Antibody Fv design against an S4 domain protein

A site rich in glycine and alanine poses a chemical problem: it offers few large side chains to grip and a good deal of polar backbone that needs hydrogen-bond partners. The target here was an RNA-binding S4 domain-containing protein from Actinomycetota, and the binder was an antibody Fv. All structures and outcomes below were computed, and none was confirmed by experiment.

Target sequence: MGGGGDRAGCVIVAAVQEIPIRGHMIRLGQLLQHAGLADSGGAAKQLLLDGAVTVNGEPEARRGRQLHPGDVVTVEGASVRLT

Starting Fv: VH: EVQLQESGPSLVKPSQTLSLTCSVTGDSITFAAWSWIRKFPGNKLEYMGYINIIGRTYYHPSLKSRISITRDTSKNQYYLQLNSVTTEDTATYYCARGNLEYWGQGTSVTVSS VL: DIVLTQSPATLSVTPGDSVSLSCRASQSVENNLHWYQQKSHESPRLLIKYASTLLSGIPSRFSGSGSGTDFTLSINSVETEDFGMYFCQQSFESPLTFGGGTKLEIK

Backbone model:
Amino acid sequence: MGGGGDRAGCVIVAAVQEIPIRGHMIRLGQLLQHAGLADSGGAAKQLLLDGAVTVNGEPEARRGRQLHPGDVVTVEGASVRLT
Amino acid sequence: EVQLQESGPSLVKPSQTLSLTCSVTGDSITFAAWSWIRKFPGNKLEYMGYINIIGRTYYHPSLKSRISITRDTSKNQYYLQLNSVTTEDTATYYCARGNLEYWGQGTSVTVSS
Amino acid sequence: DIVLTQSPATLSVTPGDSVSLSCRASQSVENNLHWYQQKSHESPRLLIKYASTLLSGIPSRFSGSGSGTDFTLSINSVETEDFGMYFCQQSFESPLTFGGGTKLEIK
Repeated sequence: MGGGGDRAGCVIVAAVQEIPIRGHMIRLGQLLQHAGLADSGGAAKQLLLDGAVTVNGEPEARRGRQLHPGDVVTVEGASVRLT
Repeated sequence: EVQLQESGPSLVKPSQTLSLTCSVTGDSITFAAWSWIRKFPGNKLEYMGYINIIGRTYYHPSLKSRISITRDTSKNQYYLQLNSVTTEDTATYYCARGNLEYWGQGTSVTVSS
Repeated sequence: DIVLTQSPATLSVTPGDSVSLSCRASQSVENNLHWYQQKSHESPRLLIKYASTLLSGIPSRFSGSGSGTDFTLSINSVETEDFGMYFCQQSFESPLTFGGGTKLEIK
């Protein structure tokens, strides 16, 4: 959130993009690359180690975290709901 | 079923800009990153770059000064521009989705005088 | 850049033979190694992702193994539709790179 503005009476709603997944599961590292939120598996690993990624509002450090329809992943600059 | 189809010129002169279109059906281009890959004579593949779900791009360092990948979400298309081409840009160009699980048919481009 | 070296460059076999194709990375890619098949006049087809996960619709005679720097694609009992080019690709580090390919051809 940048810029000046009155934030006292304003709710800023983050846009959540919906992304369908094939099957019942995708692993977090795979999602990050599928969406282009990390350009490689090593970049995805570093984002996770840096604490830059949350799943359903909680920090996640594991590239292998299983994600299912309904899960919400947030990385700086983007929020994604799996469908 | 997700389908990708490349289109554009088959012949481009040196120093001109190569412009290609990838038309996507069966999926919204906002659902994944979308890539361009090319295959040179001799079967060497090069990953050129992508445009991601929020419209940000990544480019292969060797191409960064002359490549542009853009998209038009209303047409469900994304595009490759490659400036200042030489005969070494002669290749088959592919568009591909996400983790490269879906590819277009490829379009052959020759750069020649 | 991570160099992927595929061997052999050409593998001539009779249908029914079992074969192994090698891909070696110049540094560890962990499990971020993927295998593609490309037949004449077709686009690449993803067969195996993350070293060993077979994509839906790919025949079970295909399998992958390995981690780190050494990876193998195996085809048990090669069928006539299997002839073509095979490429490995790493997604561990940018720029993403492909191997030089192995041509699987009929003897």

Residues are numbered sequentially along each chain. The site ran from target strand residues Q17 to P20, past the helical Q33 to A35, through the G36 to S40 loop and into a helix carrying G41, G42 and K45. Each trial was built on and compared with the best design so far, called the working design, which at first was the starting Fv.

Trial 1 made heavy-chain N52F + light-chain F92N, and predicted affinity was severely compromised. N52 had hydrogen-bonded to the backbone of target G36, which a phenylalanine side chain cannot do, while F92 had rested against target G42. The variant could not be placed reliably, so its contacts were unknown, and the pair was dropped.

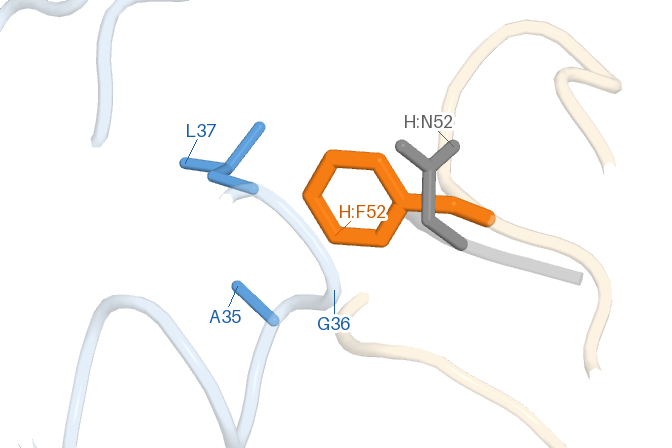
Heavy-chain N52F laid onto the earlier pose near target A35, G36 and L37, with the old side chain gray, the new one orange and the target blue. In every panel, a dashed line is a polar contact in that particular model; the discussion ignores those that don't recur across predictions.

Trial 2 made heavy-chain T30H. Of the two, the working design was by far the better predicted binder, and it stayed. T30 had reached target Q17 through a backbone hydrogen bond, which histidine could in principle also make. No dependable complex emerged, and the contacts did not explain the loss.

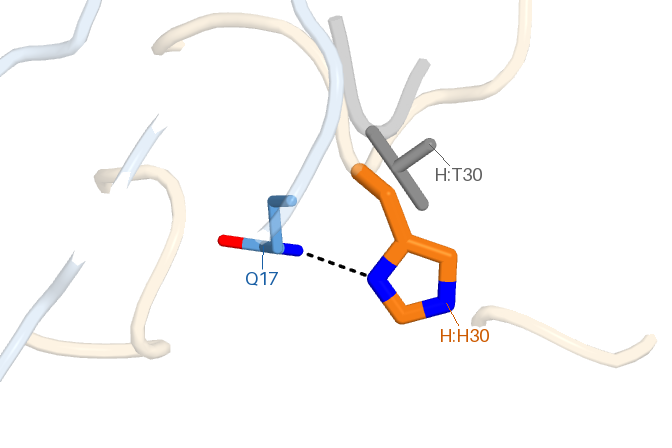
Heavy-chain T30H beside target Q17.

In trial 3, heavy-chain I53L + light-chain S94P presumably made the binder far inferior to the working design, and both were discarded. L53 kept the contacts with target A35 and L37 but lost I19 and the backbone hydrogen bond to Q17. P94, lacking a hydroxyl, traded a hydrogen bond to target D39 for contact with S40. Heavy-chain F31 and Y50 also lost hydrogen bonds, so the damage looked widespread and could not be assigned to either mutation.

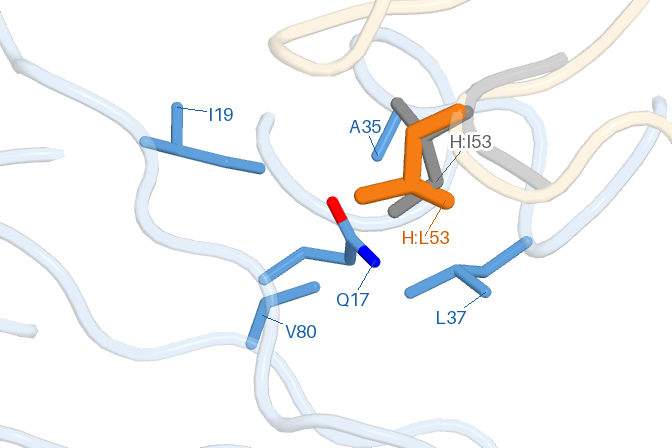
Heavy-chain I53L among target Q17, I19, A35, L37 and V80.

Incorporating heavy-chain F31T in trial 4 was predicted to reduce affinity sharply, and F31 was retained. Threonine still touched target P20, but the backbone hydrogen bond to target H34 disappeared, as did the contact of heavy-chain I53 with target I19. Phenylalanine, whose flat ring suits a proline surface, may have held this loop in register.

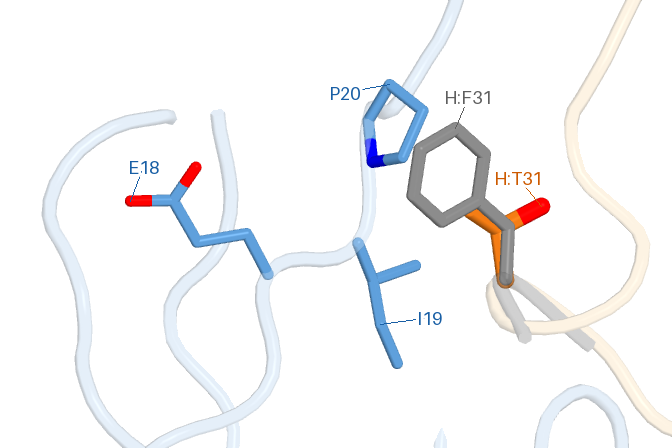
Heavy-chain F31T beside target E18, I19 and P20.

Trial 5 made heavy-chain A33L, which lowered predicted affinity far below the baseline of the working design and was not kept. A33 had paired backbone to backbone with target H34. Leucine instead lay against target G36, A38 and D39, and the binder shifted. Heavy-chain Y47 and N52 found new hydrogen bonds, but F31 and A32 lost their hold on target P20 and H34. The branched side chain may have been unable to fit the original pose.

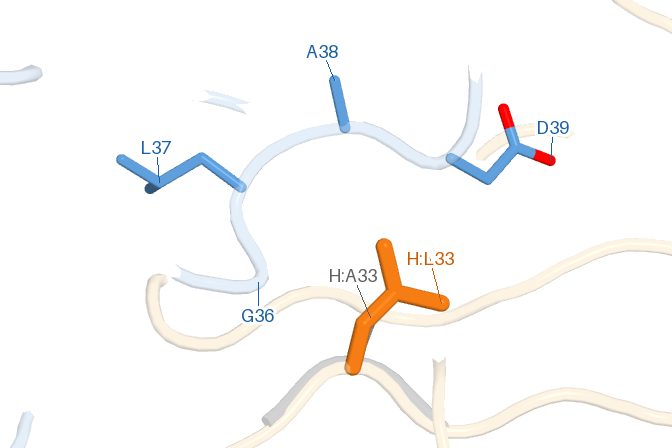
Heavy-chain A33L near target G36, L37, A38 and D39, with the old binder laid onto the new pose.

With heavy-chain N52R + light-chain E30D in trial 6, the modelled association seemed to deteriorate badly, and the pair was set aside. Arginine is much longer than the asparagine that had fitted against target G36, and aspartate has less reach than the glutamate that had formed salt bridges with target K45 and R63. Either could have mattered, but the binder's placement was too uncertain to tell.

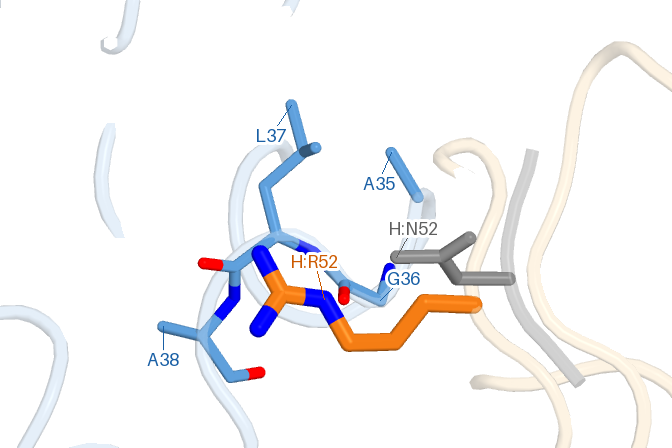
Heavy-chain N52R laid onto the earlier pose near target A35, G36, L37 and A38.

Trial 7 made light-chain N32E + F92Y. Predicted affinity was heavily compromised, and neither was kept. N32 had only grazed target Q33, G41 and R63, while F92 had made backbone hydrogen bonds to target S40 and G42. The mutations added a charge and a hydroxyl near this tight turn, but no trustworthy structure showed what either did.

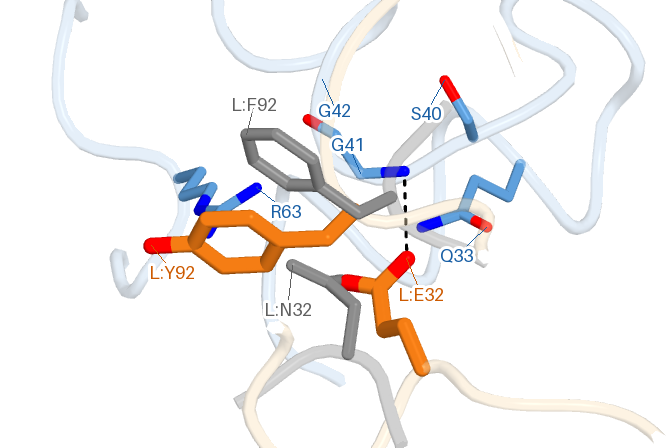
Light-chain N32E + F92Y near target Q33, S40, G41, G42 and R63.

Trial 8 made heavy-chain I53F. The working design was plainly the better predicted binder of the two and remained in place. The ring kept target I19, A35 and L37 and extended to Q17 and V80, but the residue's backbone hydrogen bond to Q17 was lost, as was the packing of heavy-chain Y102 against target R22. Filling more of this hydrophobic patch apparently did not make up for the departure from isoleucine's shape.

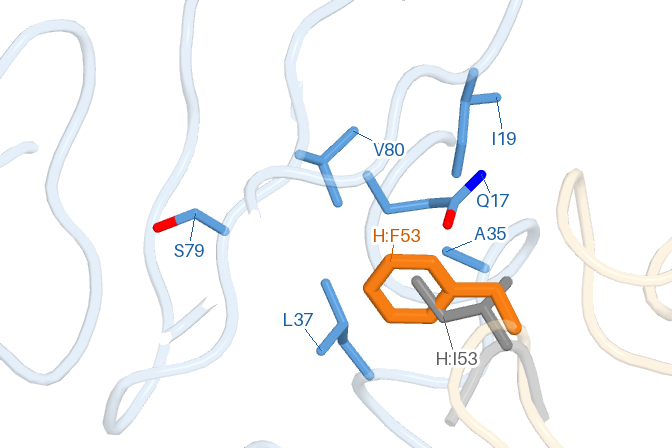
Heavy-chain I53F among target Q17, I19, A35, L37, S79 and V80.

In trial 9, light-chain F92N alone presumably left the binder inferior to the working design, and it was dropped. N92 kept the backbone pairing with target G42 but lost the packing there and the hydrogen bond to S40. Heavy-chain F31 and I53 also lost contacts with target H34 and I19. The decline was milder than in trial 1, suggesting that heavy-chain N52F had added harm of its own.

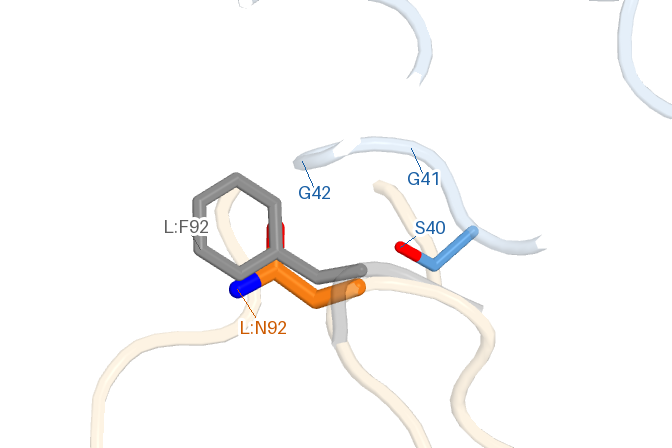
Light-chain F92N beside target S40, G41 and G42.

Incorporating heavy-chain Y58S in trial 10 was predicted to boost affinity, and the variant became the working design. Tyrosine had merely leaned on target D39, whereas serine hydrogen-bonded to it, and heavy-chain Y50 began to do so too. A carboxylate is likely better served by hydroxyl donors than by a ring. This apparently outweighed losing the hydrogen bond from light-chain S94 to D39 and the packing of heavy-chain Y102 against target R22.

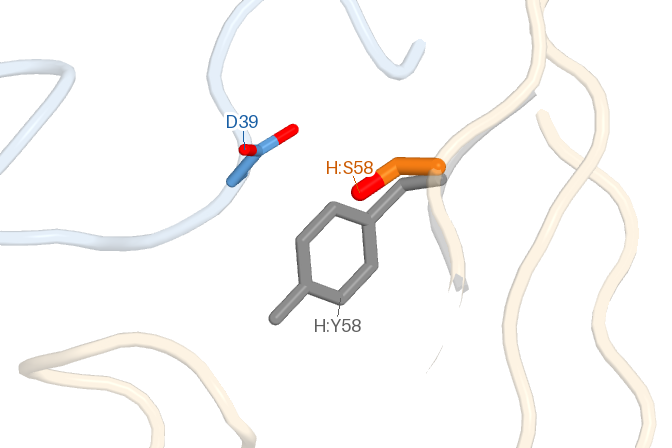
Heavy-chain Y58S beside target D39.

Trial 11 made heavy-chain N52L + I53L, which lowered predicted affinity far below the new baseline and was discarded. Leucine removed the amide that had bonded to target G36 and reshaped the side chain facing target I19, A35 and L37. No credible binding mode was found, as with the earlier replacements of N52, though each had come with a second mutation.

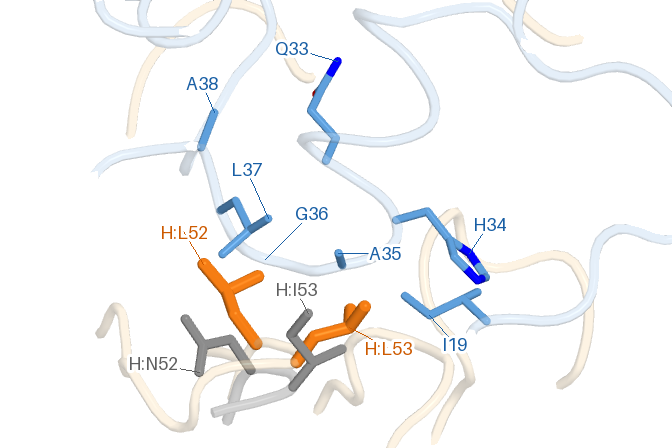
Heavy-chain N52L + I53L laid onto the earlier pose near target I19 and Q33 through A38.

With heavy-chain Y50K + light-chain N32H in trial 12, the modelled association seemed to hold, and the working design stayed unchanged. K50 formed a salt bridge with target D39 but gave up tyrosine's packing and hydrogen bond at G36. H32 settled against target G41, as did light-chain F92. The gains and losses may have cancelled.

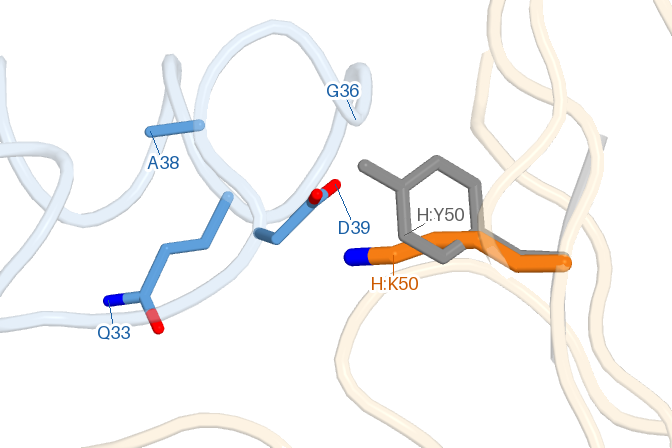
Heavy-chain Y50K near target Q33, G36, A38 and D39.

Trial 13 made light-chain N32Q + F92Q. Predicted affinity improved, and both joined heavy-chain Y58S in the working design. Where N32 had only brushed target G41, the longer Q32 hydrogen-bonded to target Q33. Q92 lost the ring's packing against target G42 but, unlike N92, preserved the backbone bonds to both S40 and G42. An aromatic residue thus appeared dispensable here, although neither mutation was tested alone.

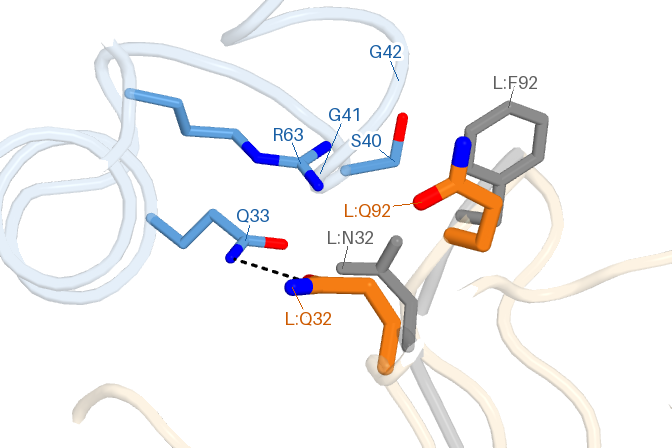
Light-chain N32Q + F92Q near target Q33, S40, G41, G42 and R63.

Trial 14 made heavy-chain A33K + I54F. Of the two designs, the variant was the better predicted binder, and it became the working design. K33 kept the backbone pairing with target H34, lay along Q33, H34 and G36, and hydrogen-bonded to the Q33 backbone. Unlike leucine, lysine is unbranched and ends in a donor suited to carbonyls at a helix end. I54 had scarcely reached target Q17, whereas F54 covered Q17, L37 and A78, while heavy-chain I53 gave up L37 and its bond to Q17. Either mutation, or both, could have supplied the gain.

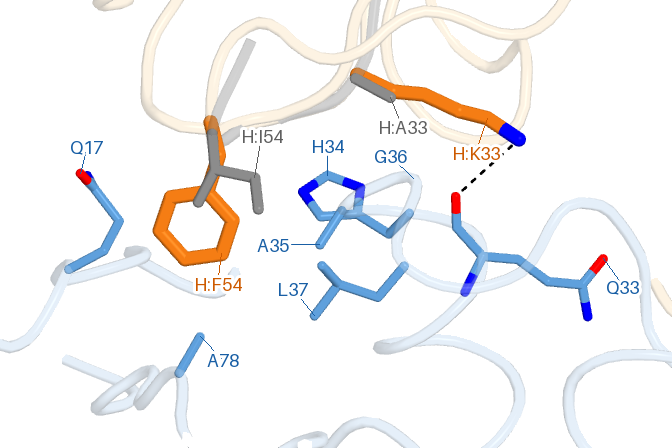
Heavy-chain A33K + I54F among target Q17, Q33 through L37, and A78.

In trial 15, heavy-chain F31W + K33E presumably made the binder far inferior to the working design, and both were rejected. W31 touched target I19 as well as P20 but lost the backbone hydrogen bond to H34. E33 kept its own backbone pairing with H34 but lost the bond to target Q33, plausibly because a carboxylate cannot donate to a carbonyl. Heavy-chain N99 also lost its hydrogen bonds to the backbone of target Q30 and H34. The two mutations' effects could not be separated.

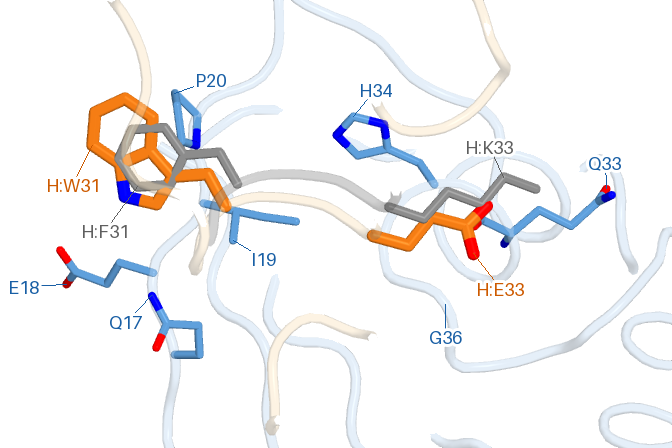
Heavy-chain F31W + K33E near target Q17 through P20, Q33, H34 and G36.

The best design overall came from trial 14 and carried heavy-chain A33K + I54F + Y58S and light-chain N32Q + F92Q. Its interface was confidently modelled, and it was predicted to bind far better than the starting Fv.

Final Fv: VH: EVQLQESGPSLVKPSQTLSLTCSVTGDSITFAKWSWIRKFPGNKLEYMGYINIFGRTSYHPSLKSRISITRDTSKNQYYLQLNSVTTEDTATYYCARGNLEYWGQGTSVTVSS VL: DIVLTQSPATLSVTPGDSVSLSCRASQSVENQLHWYQQKSHESPRLLIKYASTLLSGIPSRFSGSGSGTDFTLSINSVETEDFGMYFCQQSQESPLTFGGGTKLEIK

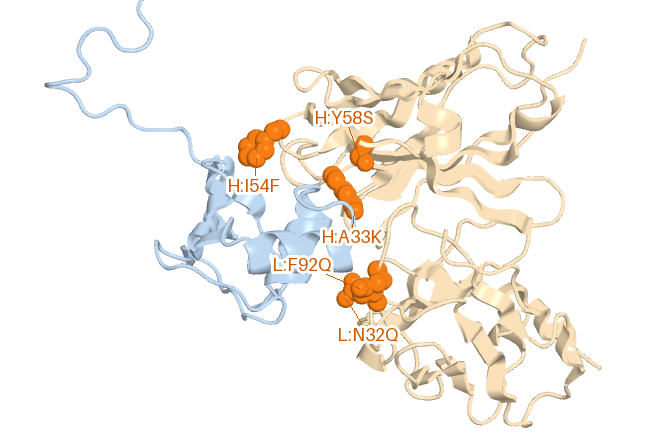
The final complex, with the target pale blue, the binder pale orange and side chains that differ from the start as orange spheres.

The predictions favored a binder that satisfied the target's exposed backbone. Heavy-chain F31, K33, Y50, N52, I53 and N99 held the stretch from target Q30 to G36, and light-chain S91 and Q92 held S40 to G42. Among heavy-chain side chains, the favored pattern was a long, unbranched donor at 33, a small amide at 52, and hydroxyls at 50 and 58 for target D39. Hydrophobic contact came from phenylalanine at 31 on target P20, isoleucine at 53 on I19 and A35, and phenylalanine at 54 on L37 and A78. On the light chain, they favored glutamines at 32 and 92, with E30 left facing target K45 and R63. Some of these preferences rested only on paired mutations. The predictions argued against histidine at heavy-chain 30, replacing heavy-chain F31, N52 or I53, a branched or acidic residue at heavy-chain 33, and asparagine at light-chain 92. Added contact area generally did not help when it cost backbone hydrogen bonds around target H34.